User: The target is TolA, a cell envelope integrity protein of the Cedecea neteri inner membrane, and the binder is a nanobody.

Target: MTRFGLRTLILSGCLSVAGCQHRTVTTPPPDAPIHFGDKYTGDNPNEYAGLLSRAIEQNFFDIDQWRGKTCTLRLNMEEKTVKYEHGNLELCRAAMGDVSGAVLPAPSEAVRKVFVHVALEFKP

Starting nanobody: EVQLVESGGGLVQAGESLRLSCAASGSTISNRVVGWYRQPPGKQREGVAAIAAFGDTFYAESVKGRFAISKANAKNTVYLQMNSLRPEDTAVYYCKVAVGYDAYWGQGTQVTVSS

Backbone model:
Amino acid sequence: MTRFGLRTLILSGCLSVAGCQHRTVTTPPPDAPIHFGDKYTGDNPNEYAGLLSRAIEQNFFDIDQWRGKTCTLRLNMEEKTVKYEHGNLELCRAAMGDVSGAVLPAPSEAVRKVFVHVALEFKP
Amino acid sequence: EVQLVESGGGLVQAGESLRLSCAASGSTISNRVVGWYRQPPGKQREGVAAIAAFGDTFYAESVKGRFAISKANAKNTVYLQMNSLRPEDTAVYYCKVAVGYDAYWGQGTQVTVSS
């Protein structure tokens, strides 16, 4: 069974060189709830992952300033939460709002055990 | 059925202000991400501002500091206050909300900023 959820190691280093930029220091976004709507009734994990991704993508506020930035969030499908894992803090706040505000397909019994923890990577 | 109706557009001079309204029906928007987008003449639609369920706001860099998005949950309405308008802000403005797999858009309201 293919587990949907890729962990991508992205180096989020800030090399300090001559020529400082002003940085906005922000805190990581707090954990947030996720919300299920209509149940996926099939037994295909890849199909379920596609529906999940579509719901999230339709809700995402995509703007040019996200280009070149990344964000990784982690869903816990049993606890019904989304958590910050790593990435650009401003993009991740937007991504958290997107995921928490989306109406996600509920997993069927057949796919639920495969989709306990899901990593979401936003590379706008 | 979810419906969004934009209003408040018009013709203004550079430096002036307008307030756009997006009235929603068929679903509450209090717990949803609501976004404003615009389509300048001859260009593709671009994101302008959004307000998330927990109240965080996000702005395109070109409007940051000049535009303010807000939500009136009692009226099921989202507003876009547009200050210090510039000719490049000329566009049809749309609001959007997503429910499940579907995005719902308003019909748009024209904003024209003359120099």
């Amino acid at each position: 069974m293919t587990r949907f959820g890729l962990r991508t190691l992205i180096l989020s280093g800030c090399l300090s060189v001559a020529g400082c930029q002003h940085r906005t220091v922000t805190t990581p976004p707090p954990d947030a709830p996720i919300h299920f709507g209509d149940k996926y009734t099939g037994d295909n994990p890849n199909e379920y992952a596609g529906l999940l991704s579509r719901a999230i993508e339709q809700n995402f506020f995509d703007i040019d300033q996200w280009r070149g930035k990344t964000c990784t969030l982690r869903l816990n499908m049993e606890e019904k939460t989304v958590k910050y894992e790593h990435g650009n803090l401003e993009l991740c706040r937007a991504a958290m709002g997107d995921v928490s505000g989306a109406v996600l397909p509920a997993p069927s019994e057949a796919v639920r055990k495969v989709f306990v923890h899901v990593a979401l990577e936003f590379k706008p | 059925e979810v419906q969004l109706v934009e209003s408040g557009g018009g013709l203004v001079q550079a430096g002036e202000s307008l307030r756009l309204s997006c009235a929603a029906s068929g679903s509450t928007i209090s717990n949803r991400v609501v976004g404003w987008y615009r389509q300048p003449p001859g260009k593709q639609r671009e994101g302008v501002a959004a307000i998330a369920a927990f109240g965080d706001t996000f702005y395109a860099e070109s409007v940051k500091g000049r535009f303010a998005i807000s939500k009136a949950n009692a009226k099921n309405t989202v507003y876009l206050q547009m200050n210090s308008l510039r000719p490049e802000d000329t566009a049809v403005y749309y609001c959007k909300v997503a429910v499940g797999y579907d995005a719902y858009w308003g019909q748009g309201t024209q904003v024209t900023v003359s120099s």

Numbering each chain sequentially, where is the site?

Expert: It is largely helical. Binder Tyr37, Ala50 and Phe58 gather around target loop residue Phe61, while CDR3 lies along the target helix carrying Leu51, Arg54, Ala55 and Gln58. All structures and outcomes here are computed predictions, untested by experiment.

User: Binder Lys96 hydrogen-bonds to the backbone of target Gln58, and binder Tyr101 rests against target Leu51, Arg54, Ala55 and Pro105. Is K96F+Y101K worth synthesizing for tighter binding?

Expert: No, it is predicted to bind far worse. No reliable binding position emerges, possibly because phenylalanine cannot make the side-chain hydrogen bond and the new lysine brings positive charge near target Arg54.

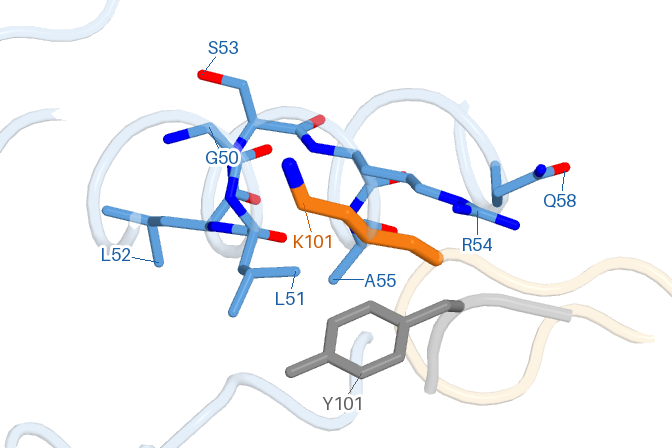
Y101K on the parent's pose, with the old side chain gray, the new one orange and target residues, including Leu51, Arg54 and Gln58, blue. Only one of the repeated predictions is pictured each time, with dashes for its possible hydrogen bonds; a bond that most other predictions lack is treated as absent in the text.

User: Binder Phe54 has no steady contact, while binder Phe58 lies against target Phe61, Arg93 and Ala94. Does F54K+F58L weaken or strengthen association?

Expert: It greatly weakens predicted association, leaving the nanobody's placement uncertain. Leucine may cover that surface less well than a flat ring, though the lysine could also contribute.

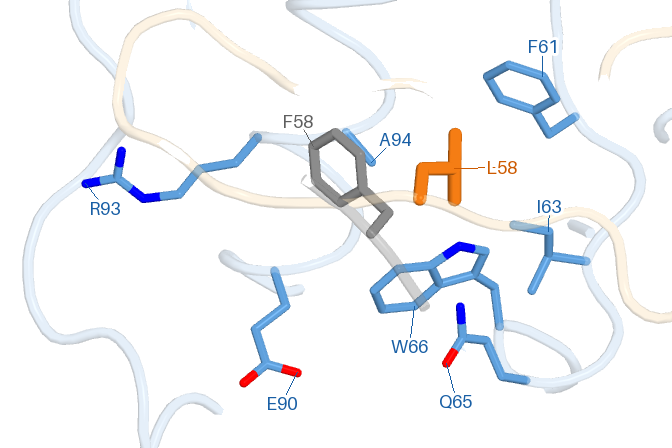
F58L beside target Phe61, Arg93 and Ala94.

User: Binder Arg32 grazes target Gly101 and Val103, and binder Tyr101 covers the target's Leu51 patch. Does R32F+Y101R make a weaker binder?

Expert: Yes, a far weaker one in the prediction, with no dependable complex. The new arginine may be repelled by target Arg54, but its effect is not isolated.

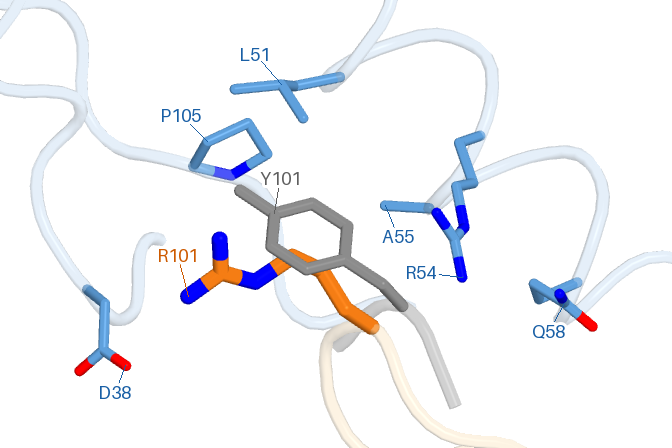
Y101R on the parent's pose, near target Leu51, Arg54 and Pro105.

User: Binder Val33 contacts target Asn59, and binder Gly100 skims target Ala55 and Val103. Is V33K+G100M expected to enhance or reduce affinity?

Expert: It is expected to reduce it. Binder Lys33 meets target Asn59, Phe61 and Asp98, hydrogen-bonding to the Asn59 backbone and forming a salt bridge with Asp98. Binder Met100 reaches target Asp38, Val103, Leu104 and Pro105. These added contacts do not explain the loss.

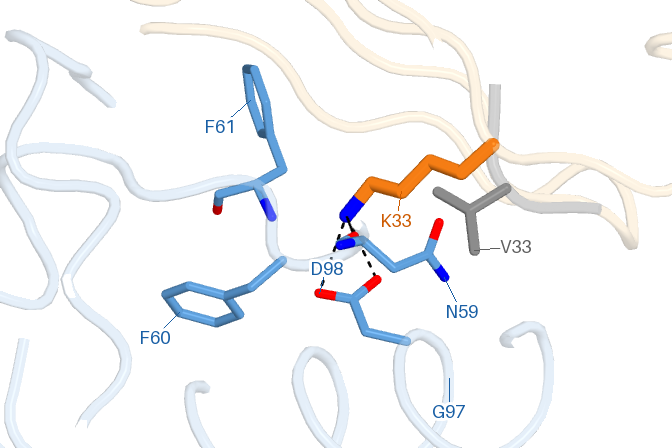
V33K among target Asn59, Phe61 and Asp98.

User: Binder Asp56 forms a salt bridge with target Arg93, while binder Phe54 lacks a steady partner. Does F54Y+D56S disrupt association?

Expert: Yes, severe disruption is predicted, and the nanobody finds no clear position. Serine cannot keep the charge pairing, which may be part of the cause.

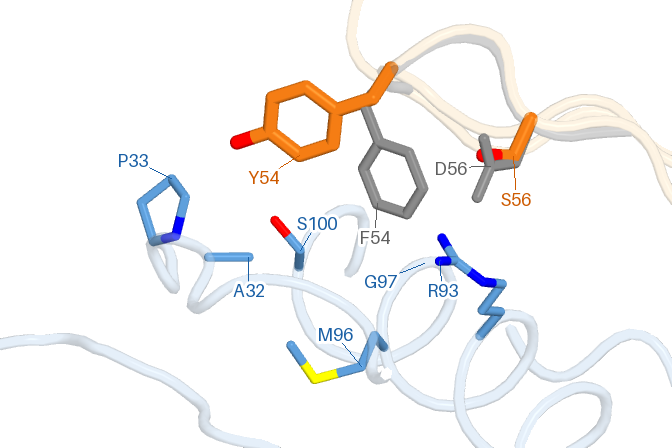
F54Y+D56S on the parent's pose, near target Pro33, Arg93 and Ser100.

User: Binder Asn31 brushes target Gly101, and binder Gly100 brushes target Ala55 and Val103. Is N31P+G100P worth making?

Expert: No, predicted binding is much worse, with no trustworthy arrangement. Proline restricts the backbone, so either substitution could distort its loop.

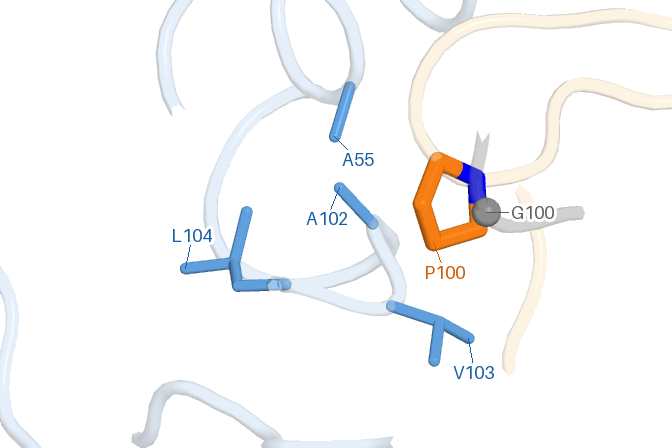
G100P on the parent's pose, near target Ala55, Val103 and Leu104.

User: Binder Gly100 has only those light contacts, and binder Asp102 just reaches target Arg54. Does G100L+D102S weaken or strengthen association?

Expert: It weakens it sharply in the prediction, and no definite complex forms. Losing glycine's flexibility or the negative charge near target Arg54 might be responsible.

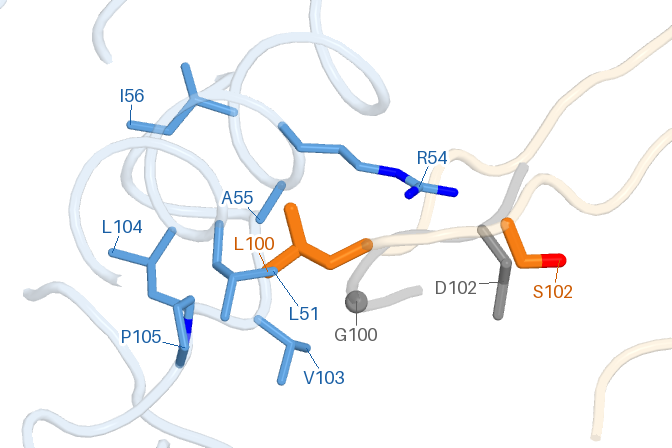
G100L+D102S on the parent's pose, near target Arg54, Ala55 and Val103.

User: Binder Ala50 sits against target Phe61. Does A50Y make the binder weaker?

Expert: Yes, it is predicted to be far weaker, with no settled placement. This lone substitution suggests that a large ring does not fit beside target Phe61.

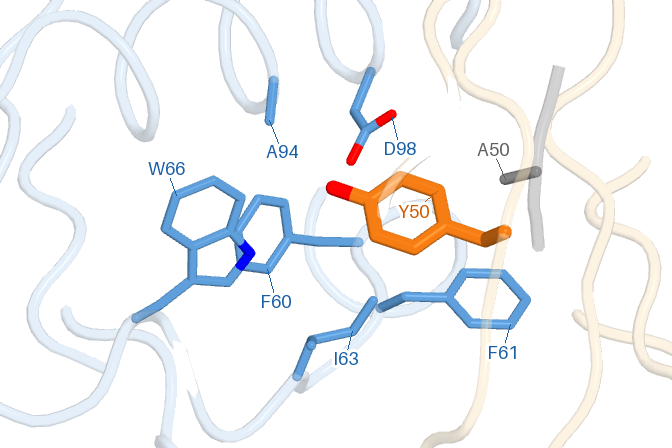
A50Y beside target Phe61, Ile63 and Trp66.

User: Binder Phe58 contacts target Phe61, Arg93 and Ala94. Is F58Y expected to be affinity-enhancing or affinity-reducing?

Expert: It is expected to be strongly reducing, and the binding position becomes uncertain. Tyrosine adds only a hydroxyl, so this spot probably lacks the room or a hydrogen-bond partner for it.

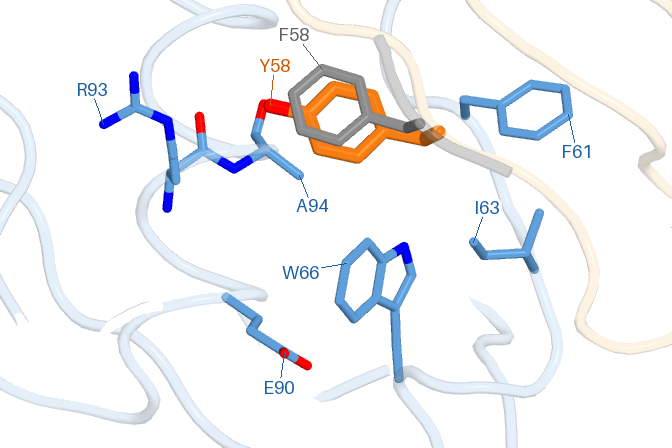
F58Y beside target Phe61, Glu90, Arg93 and Ala94.

User: Binder Tyr101 lies on the target's Leu51 patch, and binder Ala103 grazes target Gln58. Does Y101F+A103F disrupt association?

Expert: Yes, modelled association suffers greatly, with no reliable complex. Bulk at binder position 103 may crowd target Gln58, though the lost hydroxyl could matter too.

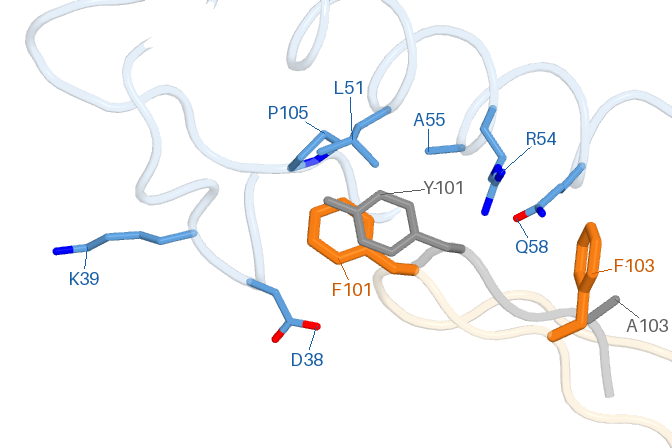
Y101F+A103F near target Leu51, Arg54 and Gln58.

User: Besides touching target Leu51, Arg54, Ala55 and Pro105, binder Tyr101 makes a backbone hydrogen bond to target Gln58. Is Y101L worth synthesizing?

Expert: Yes, likely so: predicted binding improves, and this design becomes the parent sequence. Binder Leu101 keeps target Leu51, Arg54, Ala55 and the Gln58 bond, and adds a backbone hydrogen bond to Arg54. Contact with target Pro105 goes, as does binder Glu61's backbone bond to target Gln65. A compact nonpolar side chain may let CDR3 settle better against the helix.

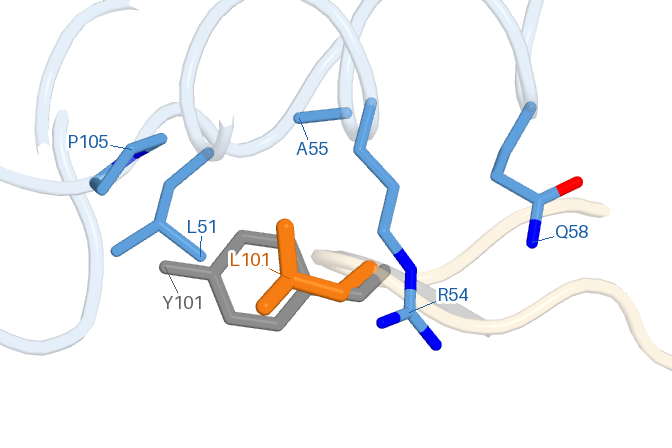
Y101L beside target Leu51, Arg54, Ala55 and Gln58.

User: In this parent sequence, binder Asp102 forms a salt bridge with target Arg54, and binder Gly100 still skims target Ala55 and Val103. Does G100R+D102E weaken or strengthen association?

Expert: It greatly weakens computed association. Binder Arg100 merely grazes target Val103, and binder Glu102 trades the salt bridge for a light touch on target Gln58. Binder Leu101 also loses its packing against target Leu51 and Arg54, suggesting that the loop shifts.

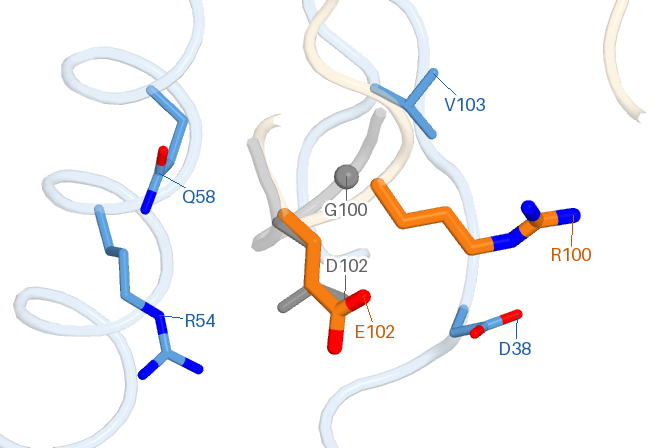
G100R+D102E near target Arg54, Gln58 and Val103.

User: Binder Phe58 rests on target Phe61, Arg93 and Ala94, while binder Gly100 makes little contact. Does F58Y+G100L give a weaker binder?

Expert: Yes, much weaker by prediction, without a clear placement. F58Y is already damaging alone, so the leucine need not be the cause.

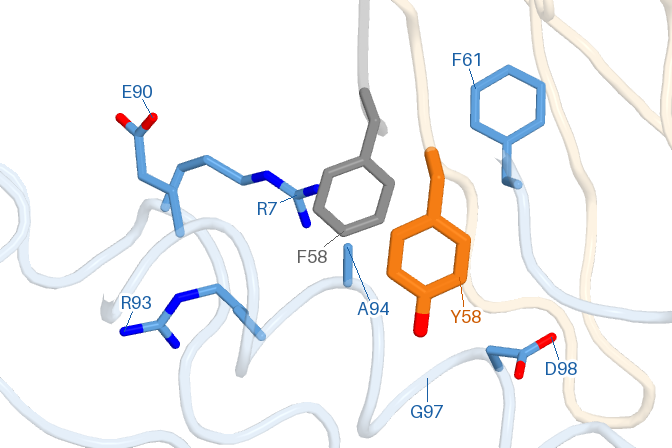
F58Y near target Phe61, Arg93 and Ala94.

User: Binder Phe54 now brushes target Pro33 and Ser100, and binder Asp56 only grazes target Arg93. Should F54L+D56E enhance or reduce affinity?

Expert: It is expected to reduce it greatly, leaving no convincing complex. Such faint contacts do not explain so large a loss.

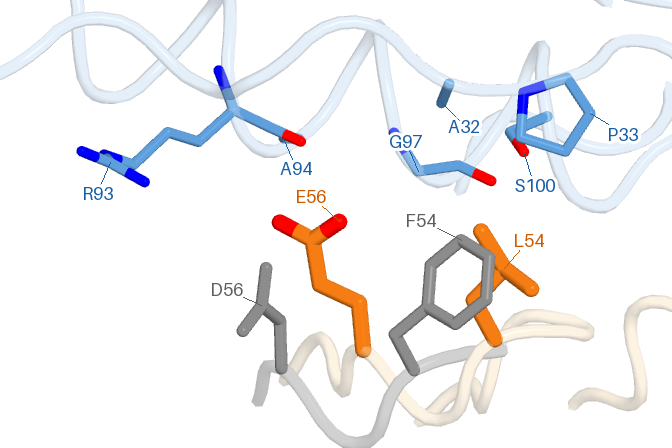
F54L+D56E near target Pro33, Arg93 and Ser100.

User: Binder Arg32 lightly touches target Gly101 and Val103. Does R32M disrupt association?

Expert: Yes, predicted association is weaker. Binder Met32 brushes only target Gly101. Arginine's charge may matter, but the contacts offer no clear explanation.

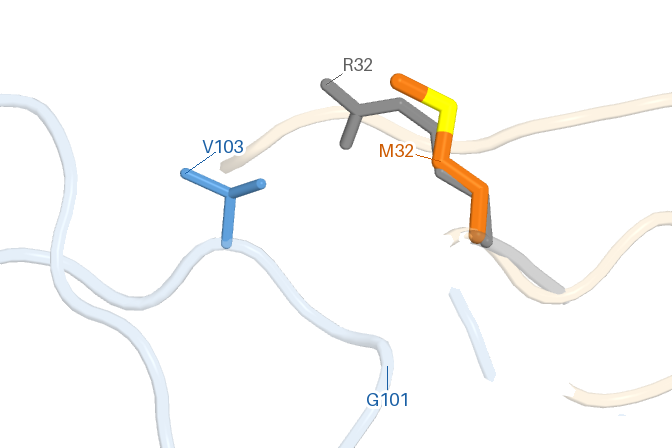
R32M beside target Gly101 and Val103.

User: Binder Asn31 skims target Gly101, and binder Gly100 skims target Ala55 and Val103. Is N31E+G100Y worth making for tighter binding?

Expert: Yes, it is predicted to bind better and becomes the parent sequence, retaining Y101L. Binder Glu31 still only skims target Gly101, but binder Tyr100 lies against target Asp38, Val103, Leu104 and Pro105. Binder Glu61 regains its backbone bond to target Gln65. The ring plausibly helps by covering a mostly nonpolar patch, although neither substitution is tested alone.

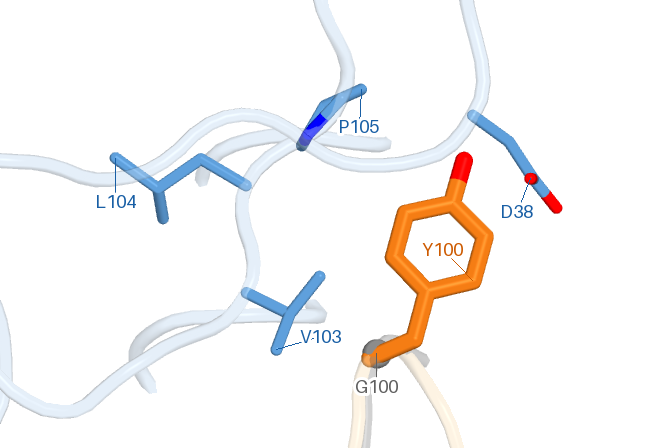
G100Y beside target Asp38, Val103, Leu104 and Pro105.

User: Binder Phe58 meets target Phe61, Arg93 and Ala94, and binder Ala98 nestles against target Gln58 and Asn59. Does F58M+A98D weaken or strengthen association?

Expert: It weakens modelled association severely, and placement is unresolved. Methionine lacks the flat ring, and aspartate may bury a charge in a tight space; either could be costly.

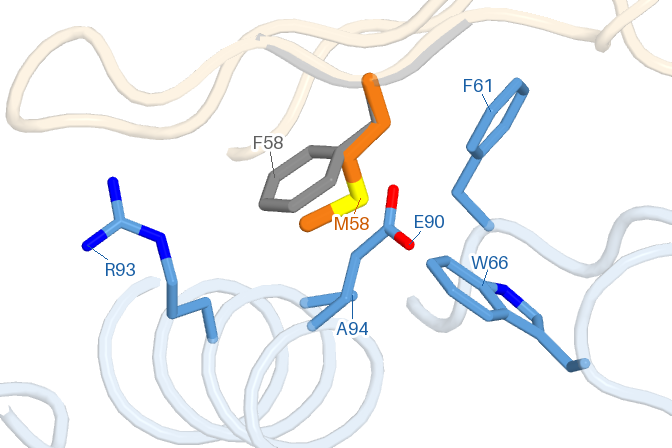
F58M on the parent's pose, near target Phe61, Arg93 and Ala94.

User: Binder Val33 touches target Asn59, and binder Tyr100 covers target Asp38 and Val103 through Pro105. Does V33E+Y100W make the binder weaker?

Expert: Yes, far weaker in the prediction. Binder Trp100 keeps that patch and adds target Gly37, but binder Glu33 sits close to target Asp98. Repulsion between these negative charges is a likely cause, though tryptophan may share the blame.

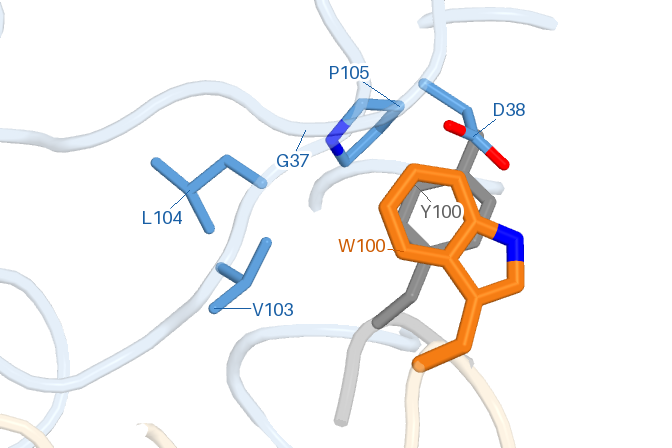
Y100W beside target Gly37, Asp38, Val103 and Pro105.

User: Binder Val33 rests on target Asn59, and binder Ala50 on target Phe61. Is V33N+A50L expected to enhance or reduce affinity?

Expert: A large reduction is expected. Binder Asn33 hydrogen-bonds to the backbone of target Ala94 and touches target Gly97, while binder Leu50 meets target Phe61 and Ile63. However, binder Phe58 loses target Phe61, and binder Glu61 loses its bond to target Gln65. Extra bulk at position 50 may disturb the aromatic packing, consistent with A50Y.

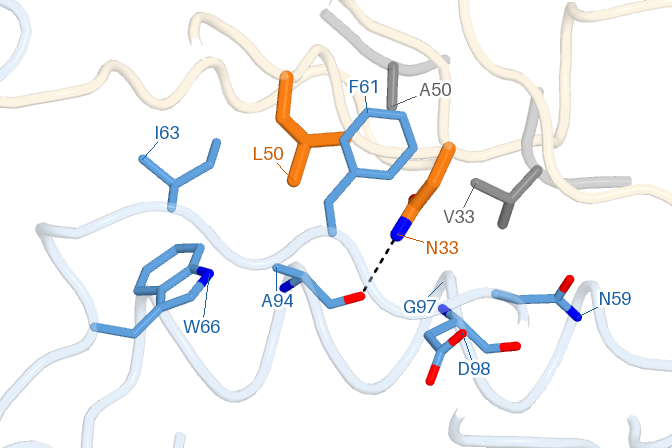
V33N+A50L among target Asn59, Phe61, Ile63 and Ala94.

User: Which design is best overall?

Expert: The one carrying N31E+G100Y+Y101L, which is predicted to bind far better than the start and has a confidently modelled interface.

Final nanobody: EVQLVESGGGLVQAGESLRLSCAASGSTISERVVGWYRQPPGKQREGVAAIAAFGDTFYAESVKGRFAISKANAKNTVYLQMNSLRPEDTAVYYCKVAVYLDAYWGQGTQVTVSS

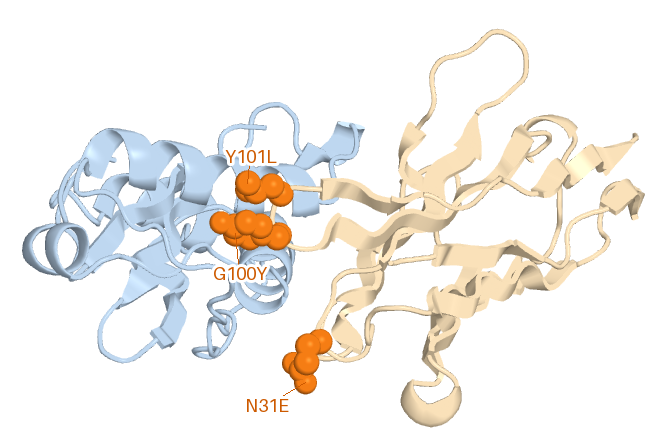
The whole final complex, with the target pale blue, the binder pale orange and the N31E+G100Y+Y101L side chains as orange spheres.

User: What does this target want from a binder?

Expert: The predictions favor a close fit around target Phe61, made by binder Tyr37, a small Ala50 and the plain aromatic ring of Phe58. In CDR3 they favor a compact, nonpolar Leu101 against target Leu51, Arg54 and Ala55. They also favor binder Tyr100, seen only together with Glu31, across target Asp38 and Val103 through Pro105. Covering that patch is no guarantee, since methionine and tryptophan reach it in designs that fare worse.

Around these, the best design keeps small, uncharged binder Val33 and Ala98 against target Asn59. Binder Lys96 hydrogen-bonds to the backbone of target Gln58, and binder Tyr59 and Glu61 make backbone bonds to target Gln65. Binder Phe54 rests on target Pro33, and binder Lys64 forms a salt bridge with target Glu90.

The clearest things to avoid in the binder are a large ring at position 50, a hydroxyl on Phe58 and methionine in place of Arg32. Paired substitutions argue more tentatively against charge at positions 33, 98 and 101, proline at 31 or 100, and replacing Phe54, Asp56, Lys96 or Asp102.